Biochemist: The target is Cys-tRNA(Pro)/Cys-tRNA(Cys) deacylase from Bifidobacteriaceae: MGKKKQKAAATPAIAQLEQAGVTFTIHEYEHSNDDTEGYGLEAARKLGYDERQVFKTLMADTGDERVIGVVPVNGHMSLKELAHAAGAKKAEMADPKVAMRESGYVVGGISPLGQRTKHTTVLDESAMEFSEILVSGGKRGLSLGVDPHDLAQVLDAVVAPIGTTKKSY

The starting minibinder is: DNEDIIEWLEYLAENIDLEDVEEYVEKKYRKAKRDGDEDRAEFFRQILEILREYEKNNMSYEELIADIKALQ

Structure prediction before any mutation:
């Protein structure tokens, strides 16, 4: 009699990494009902990761296509730098409803991996300072640890300085 | 409606630099003026004033969002 498998959620993000043969880790945490902290910052705190090692996935629109930016959870994304990396003149943030529809995920769990449709993806170059970074696994409470070089290769990502530090006013 | 705009502004302020948020609001203000939508233009003008005040005073994101929500 075989033991019942402990099962993390199977997601398109996990499937993409498995299909590519990439080494990754699965990190699960119990998420709160309250989102006042922000989804990515909650993950960093509960998993004990440096906030600079945990990345959020944002969608923008260049007018010609929708593009993905992957930046640290504790910062902002530069729309100017994202547009430049994507070969466009400008970019605007995509509506969250559009981001959910085109990625196939829900807000708080959008992964750069396993997207419903392929999008030009830009990974912030700060990711390359680490041997492992965390990205969403495709739902809240699920993060994947992956070598940023492997992530960039799987996503065919442009690596560029699109992340910026939040400033107080 | 204004509630949807406020939720969108909160999302933008969390994820992009406030200079880019201000540029977005300025664009919307100018469009409302061109369209003759005086109520919409006044709403965006008030948001611009709030954004500039926060820049001047180095105030927190929480204070910024609270002031924008108070316009409702």

Structural biologist: All the structures and outcomes we discuss are computed, not measured at the bench.

Biochemist: The first trial changes binder Tyr54 to Glu in helix 3 and Asn58 to Leu in the following loop. What happens?

Structural biologist: Tyr54 rests against target Tyr169, which Asn58 grazes. The variant ranks worse, so the starting design remains the current lead. Neither replacement keeps a steady contact, and the lost aromatic packing may be responsible.

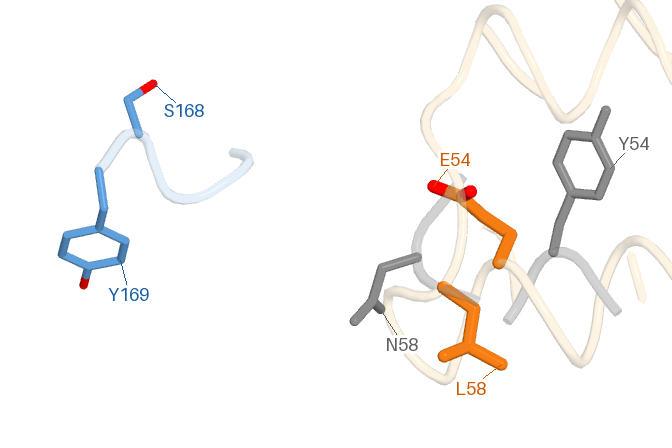
Binder Tyr54 to Glu and Asn58 to Leu near target Ser168 and Tyr169, with old side chains gray, new ones orange and target residues blue. Dashes in these pictures mark polar contacts in a single prediction; the text counts only contacts that most of the models share.

Biochemist: What about Glu14 to Gln in the binder's helix 1, with Asn58 to His?

Structural biologist: Glu14 forms a salt bridge with target Lys166. This pair scores about level and is set aside. Gln14 instead makes a backbone hydrogen bond to target Lys56, while His58 still grazes target Tyr169. The bridge seems dispensable.

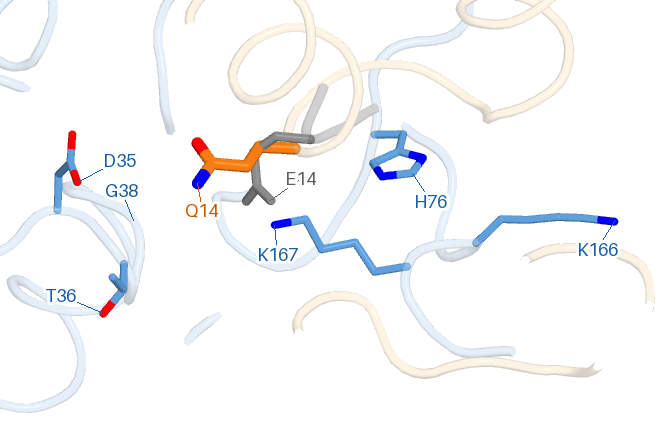
Binder Glu14 to Gln, with target His76, Lys166 and Lys167.

Biochemist: And Lys27 to Arg in helix 2, with Asn58 to Ser?

Structural biologist: Lys27 pairs with target Glu92. Computed binding hardly moves, so neither mutation is kept. Arg27 preserves the salt bridge, suggesting either positive side chain serves, and Ser58 brushes target Ser168 and Tyr169.

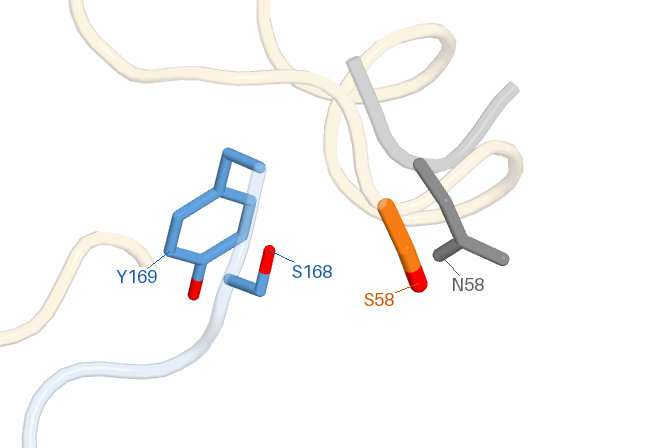
Binder Asn58 to Ser, with target Ser168 and Tyr169.

Biochemist: How about Ile16 to Val in the loop after helix 1, with Glu19 to Val in helix 2?

Structural biologist: Ile16 lies against target Leu79 and Met93, its backbone bonding to target His76; Glu19 skims target Tyr169. The variant ranks about the same, and the current lead stands. Val16 retains those contacts and adds a backbone bond to target Tyr169, while Val19 has no steady partner. A smaller branched side chain apparently fits this hydrophobic patch.

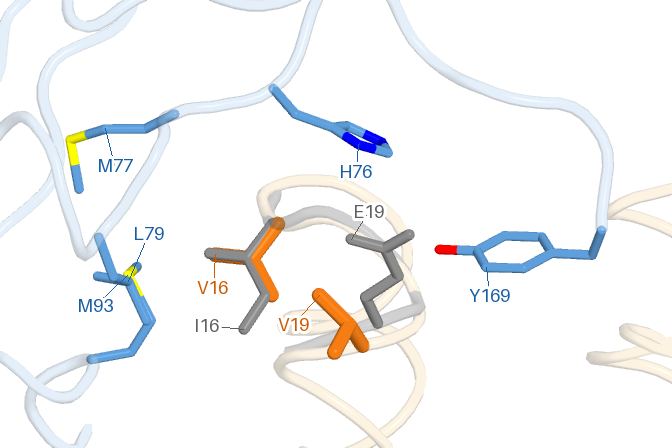
Binder Ile16 to Val and Glu19 to Val, with target His76, Leu79, Met93 and Tyr169.

Biochemist: What do Trp8 to Asp and Asn15 to Tyr do in helix 1?

Structural biologist: Trp8 covers target Met93, Ala94, Asp95 and Pro96. Asn15 hydrogen-bonds to target Lys56, touches target Leu58 and pairs backbones with target Met77. Computed binding goes down sharply, and both are discarded. The binder can no longer be placed reliably. Aspartate may suit that largely nonpolar surface poorly, and tyrosine may crowd the asparagine's site, but their effects cannot be separated.

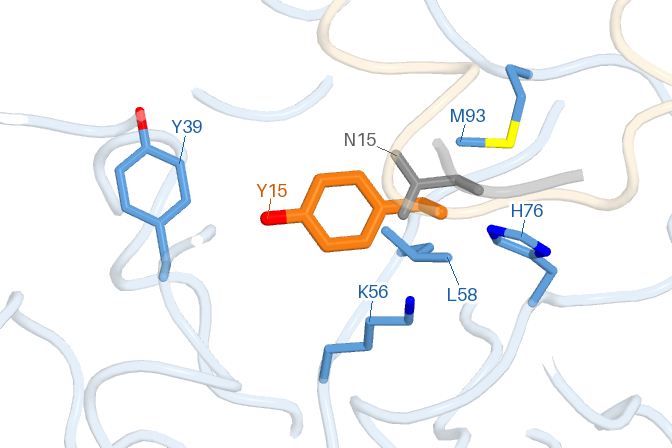
Binder Asn15 to Tyr, with target Tyr39, Lys56, Leu58, His76 and Met93.

Biochemist: What about Asp17 to Thr in the first loop, with Tyr61 to Glu in helix 4?

Structural biologist: Asp17 hydrogen-bonds to target His76 and Thr164, and Tyr61 just reaches target Lys167. This design outperforms the start in silico and becomes the current lead. Thr17 pairs backbones with target Met77 and sits against target Ser78, while Glu61 hydrogen-bonds to target His76. Binder Asp20 and Glu23 gain salt bridges to target Lys80, and Asp20 also bonds to the backbone of target Leu79.

These gains plausibly outweigh two lost contacts, binder Trp8 with target Ala94 and binder Ile16 with target His76, though neither mutation can take sole credit.

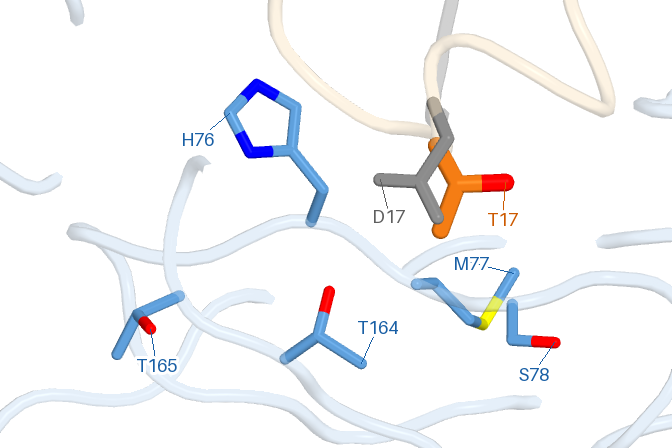
Binder Asp17 to Thr, with target His76, Met77, Ser78 and Thr164.

Biochemist: On that background, how do Trp8 to Phe and Asn58 to Gly fare?

Structural biologist: Trp8 now touches target Met93, Asp95 and Pro96, while Asn58 both packs against and hydrogen-bonds to target Tyr169. The ranking is essentially unchanged, and neither is adopted. Phe8 reaches only target Pro96, and Gly58 scarcely meets target Tyr169. A smaller ring may suffice, and those loop contacts look optional.

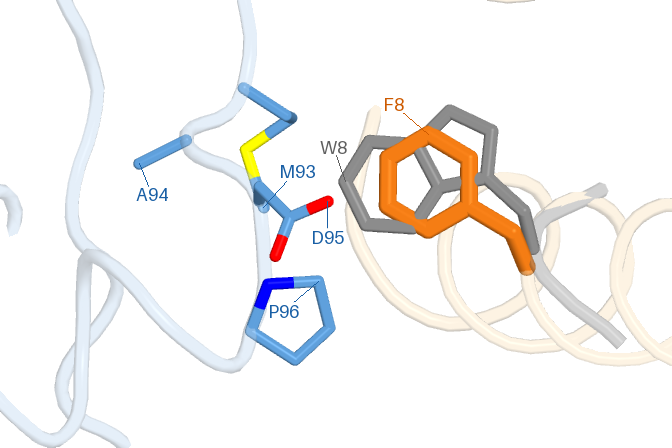
Binder Trp8 to Phe, with target Met93 through Pro96.

Biochemist: And Glu19 to Arg with Tyr54 to Leu?

Structural biologist: Glu19 now forms a salt bridge with target Lys80, and Tyr54 brushes target Lys166 and Lys167. The pair scores below the current lead and is dropped. Arg19 and binder Leu18 settle against target Tyr169, Leu54 has no steady contact, and binder Asp20 and Glu23 also lose their bridges to target Lys80. Reversing a charge probably disrupts this acidic cluster, although Leu54 may contribute.

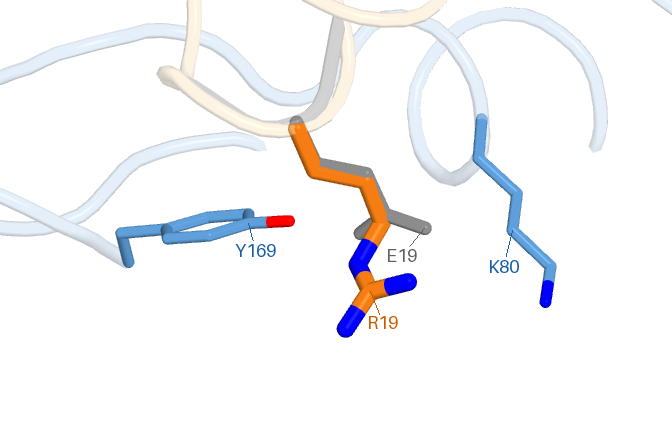
Binder Glu19 to Arg, with target Lys80 and Tyr169.

Biochemist: What of Glu22 to Lys in helix 2, with Glu61 to Gln?

Structural biologist: Glu22 has no stable target partner; Glu61 bonds to target His76. Computed binding stays about level, so both glutamates remain. Lys22 also lacks a partner, which may be why this reversal is tolerated. Gln61 only skims target His76 and Tyr169, so that hydrogen bond seems inessential.

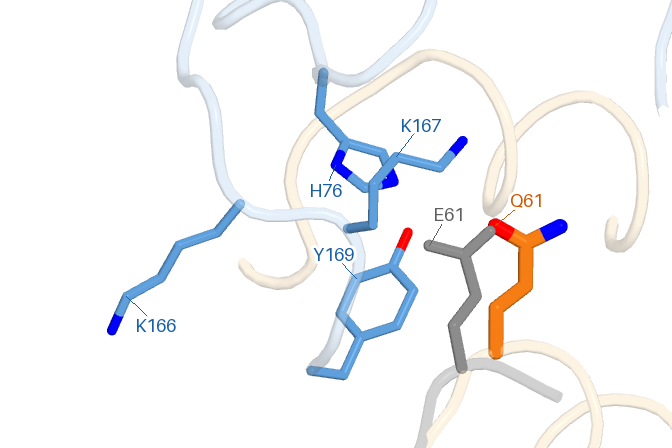
Binder Glu61 to Gln, with target His76, Lys166, Lys167 and Tyr169.

Biochemist: How about Thr17 to Tyr, with Glu55 to Lys in helix 3?

Structural biologist: Thr17 engages target Met77 and Ser78, while Glu55 makes no lasting contact. The variant underperforms in silico and is not kept. Tyr17 lies against target His76, Ser78 and Thr164 but loses the backbone pairing, and Lys55 finds no partner. Binder Leu18 gains target Tyr169, yet binder Asp20 and Glu23 lose their bridges to target Lys80. The bulky ring may shift the loop and the adjoining helix.

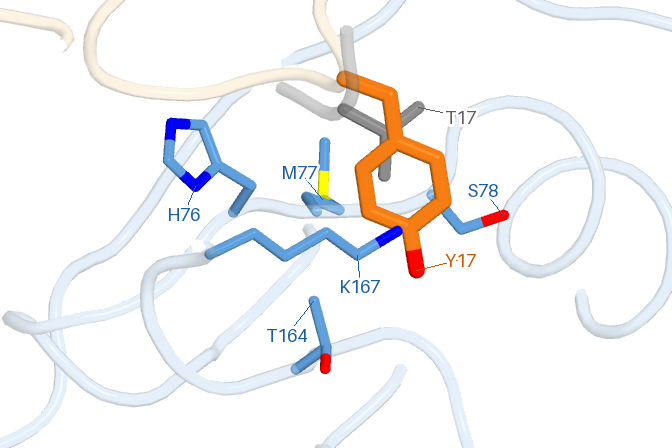
Binder Thr17 to Tyr, with target His76, Met77, Ser78 and Thr164.

Biochemist: What happens with Ala13 to Ile and Glu14 to Arg in helix 1?

Structural biologist: Both make backbone hydrogen bonds, Ala13 to target His76 and Glu14 now to target Lys56. Computed binding goes up, making this the current lead. Both bonds persist, and Ile13 adds a backbone bond to target Tyr169. That may help seat the target's tail, but the contacts don't explain what either side chain contributes.

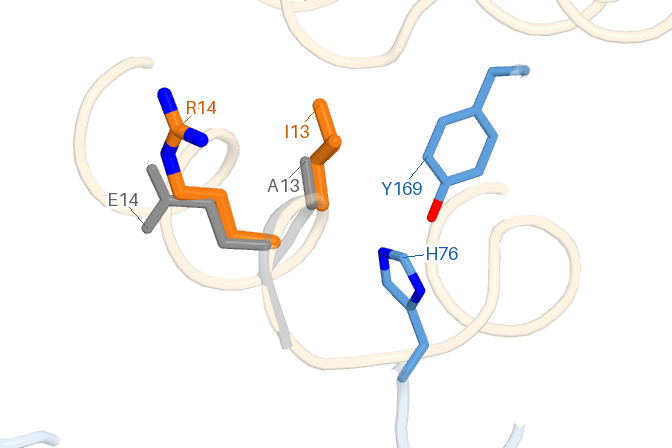
Binder Ala13 to Ile and Glu14 to Arg, with target His76 and Tyr169.

Biochemist: From there, what about Trp8 to Phe with Leu18 to Tyr in helix 2?

Structural biologist: Trp8 still covers target Met93, Asp95 and Pro96, and Leu18 leans on target Tyr169. The result is roughly a tie, leaving the current lead in place. Phe8 keeps only target Pro96 and Tyr18 has no steady contact. Binder Tyr11 picks up target Pro96, perhaps compensating.

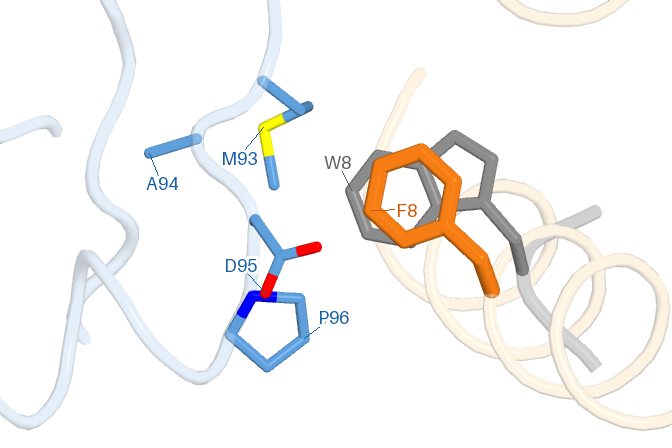
Binder Trp8 to Phe, with target Met93, Ala94, Asp95 and Pro96.

Biochemist: And Leu18 to Tyr with Glu10 to Val in helix 1?

Structural biologist: Unlike Leu18, Glu10 has no regular target contact. This variant ranks alongside the current lead and is passed over. Neither new residue holds the target, though binder Thr17 gains packing with target His76. Leu18's contact seems to matter little.

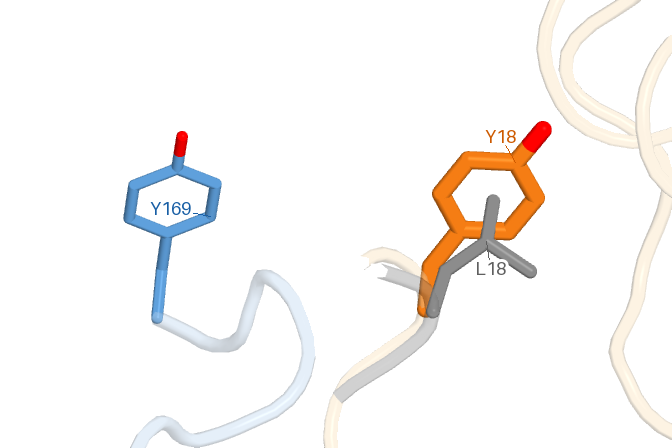
Binder Leu18 to Tyr, with target Tyr169.

Biochemist: What about Ile16 to Met with Asn58 to Phe?

Structural biologist: Ile16 sits against target Leu79 and Met93, and Asn58 grazes target Ser168 and Tyr169. The design scores far below the current lead and is discarded. Met16 keeps both partners and Phe58 has none, so the contacts hardly explain so large a drop. Position 16 may need a branched shape, or a large hydrophobic residue may suit position 58 poorly.

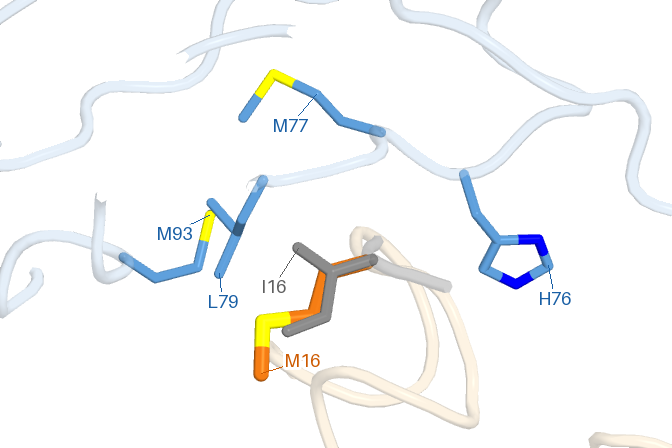
Binder Ile16 to Met, with target His76, Met77, Leu79 and Met93.

Biochemist: And Leu18 to Tyr with Lys27 to Arg?

Structural biologist: Leu18 touches target Tyr169, and Lys27 pairs with target Glu92. Computed binding is about unchanged, so neither is retained. Tyr18 again loses the packing and Arg27 again keeps the bridge, presumably because the charge is conserved.

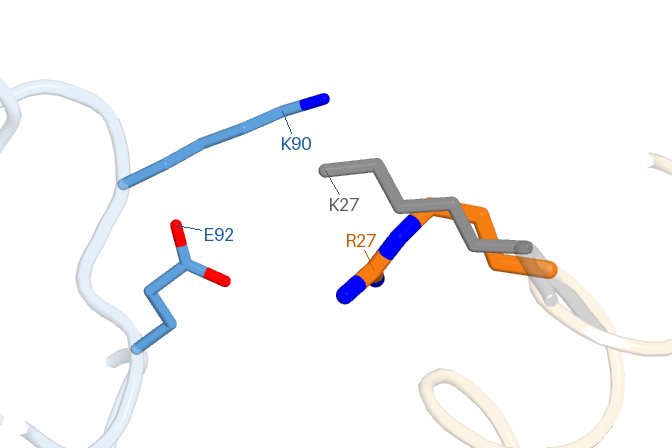
Binder Lys27 to Arg, with target Lys90 and Glu92.

Biochemist: Which design is best overall?

Structural biologist: The one carrying Ala13 to Ile, Glu14 to Arg, Asp17 to Thr and Tyr61 to Glu. It ranks far better than the start, with a confidently predicted interface: DNEDIIEWLEYLIRNITLEDVEEYVEKKYRKAKRDGDEDRAEFFRQILEILREYEKNNMSEEELIADIKALQ

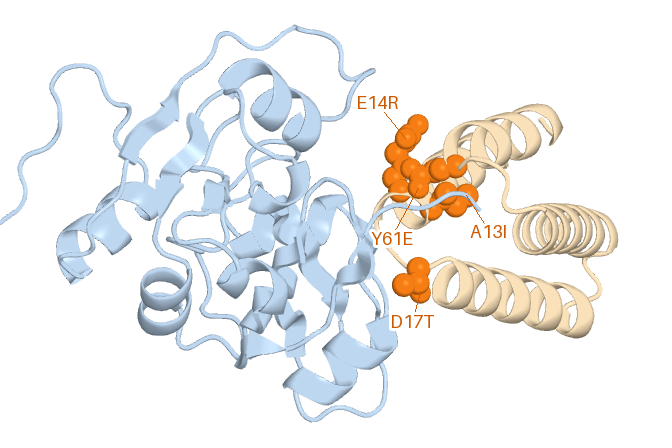
The final complex, with the target pale blue, the binder pale orange and the mutated side chains as orange spheres.

Biochemist: So what does this target want from a binder?

Structural biologist: The predictions favor hydrophobic cover for target Met93: an aromatic at binder position 8, Tyr11, Leu12, and Ile or Val at 16, which also meets target Leu79. They favor backbone hydrogen bonds from binder Ile13, Arg14, Asn15 and Thr17 to target Lys56, His76, Met77 and Tyr169, with compact polar side chains at 15 and 17. Acidic binder residues at 19, 20 and 23 complement target Lys80, and Lys or Arg at 27 complements target Glu92. Binder Leu18, Glu61 and Leu64 rest against target Tyr169, though 18 and 61 tolerate change.

The predictions argue against binder Asp8, Tyr15, Met16, Tyr17 and Arg19, against replacing Tyr54, and against Leu or Phe at 58. Each comes paired with another mutation, so the individual warnings remain tentative.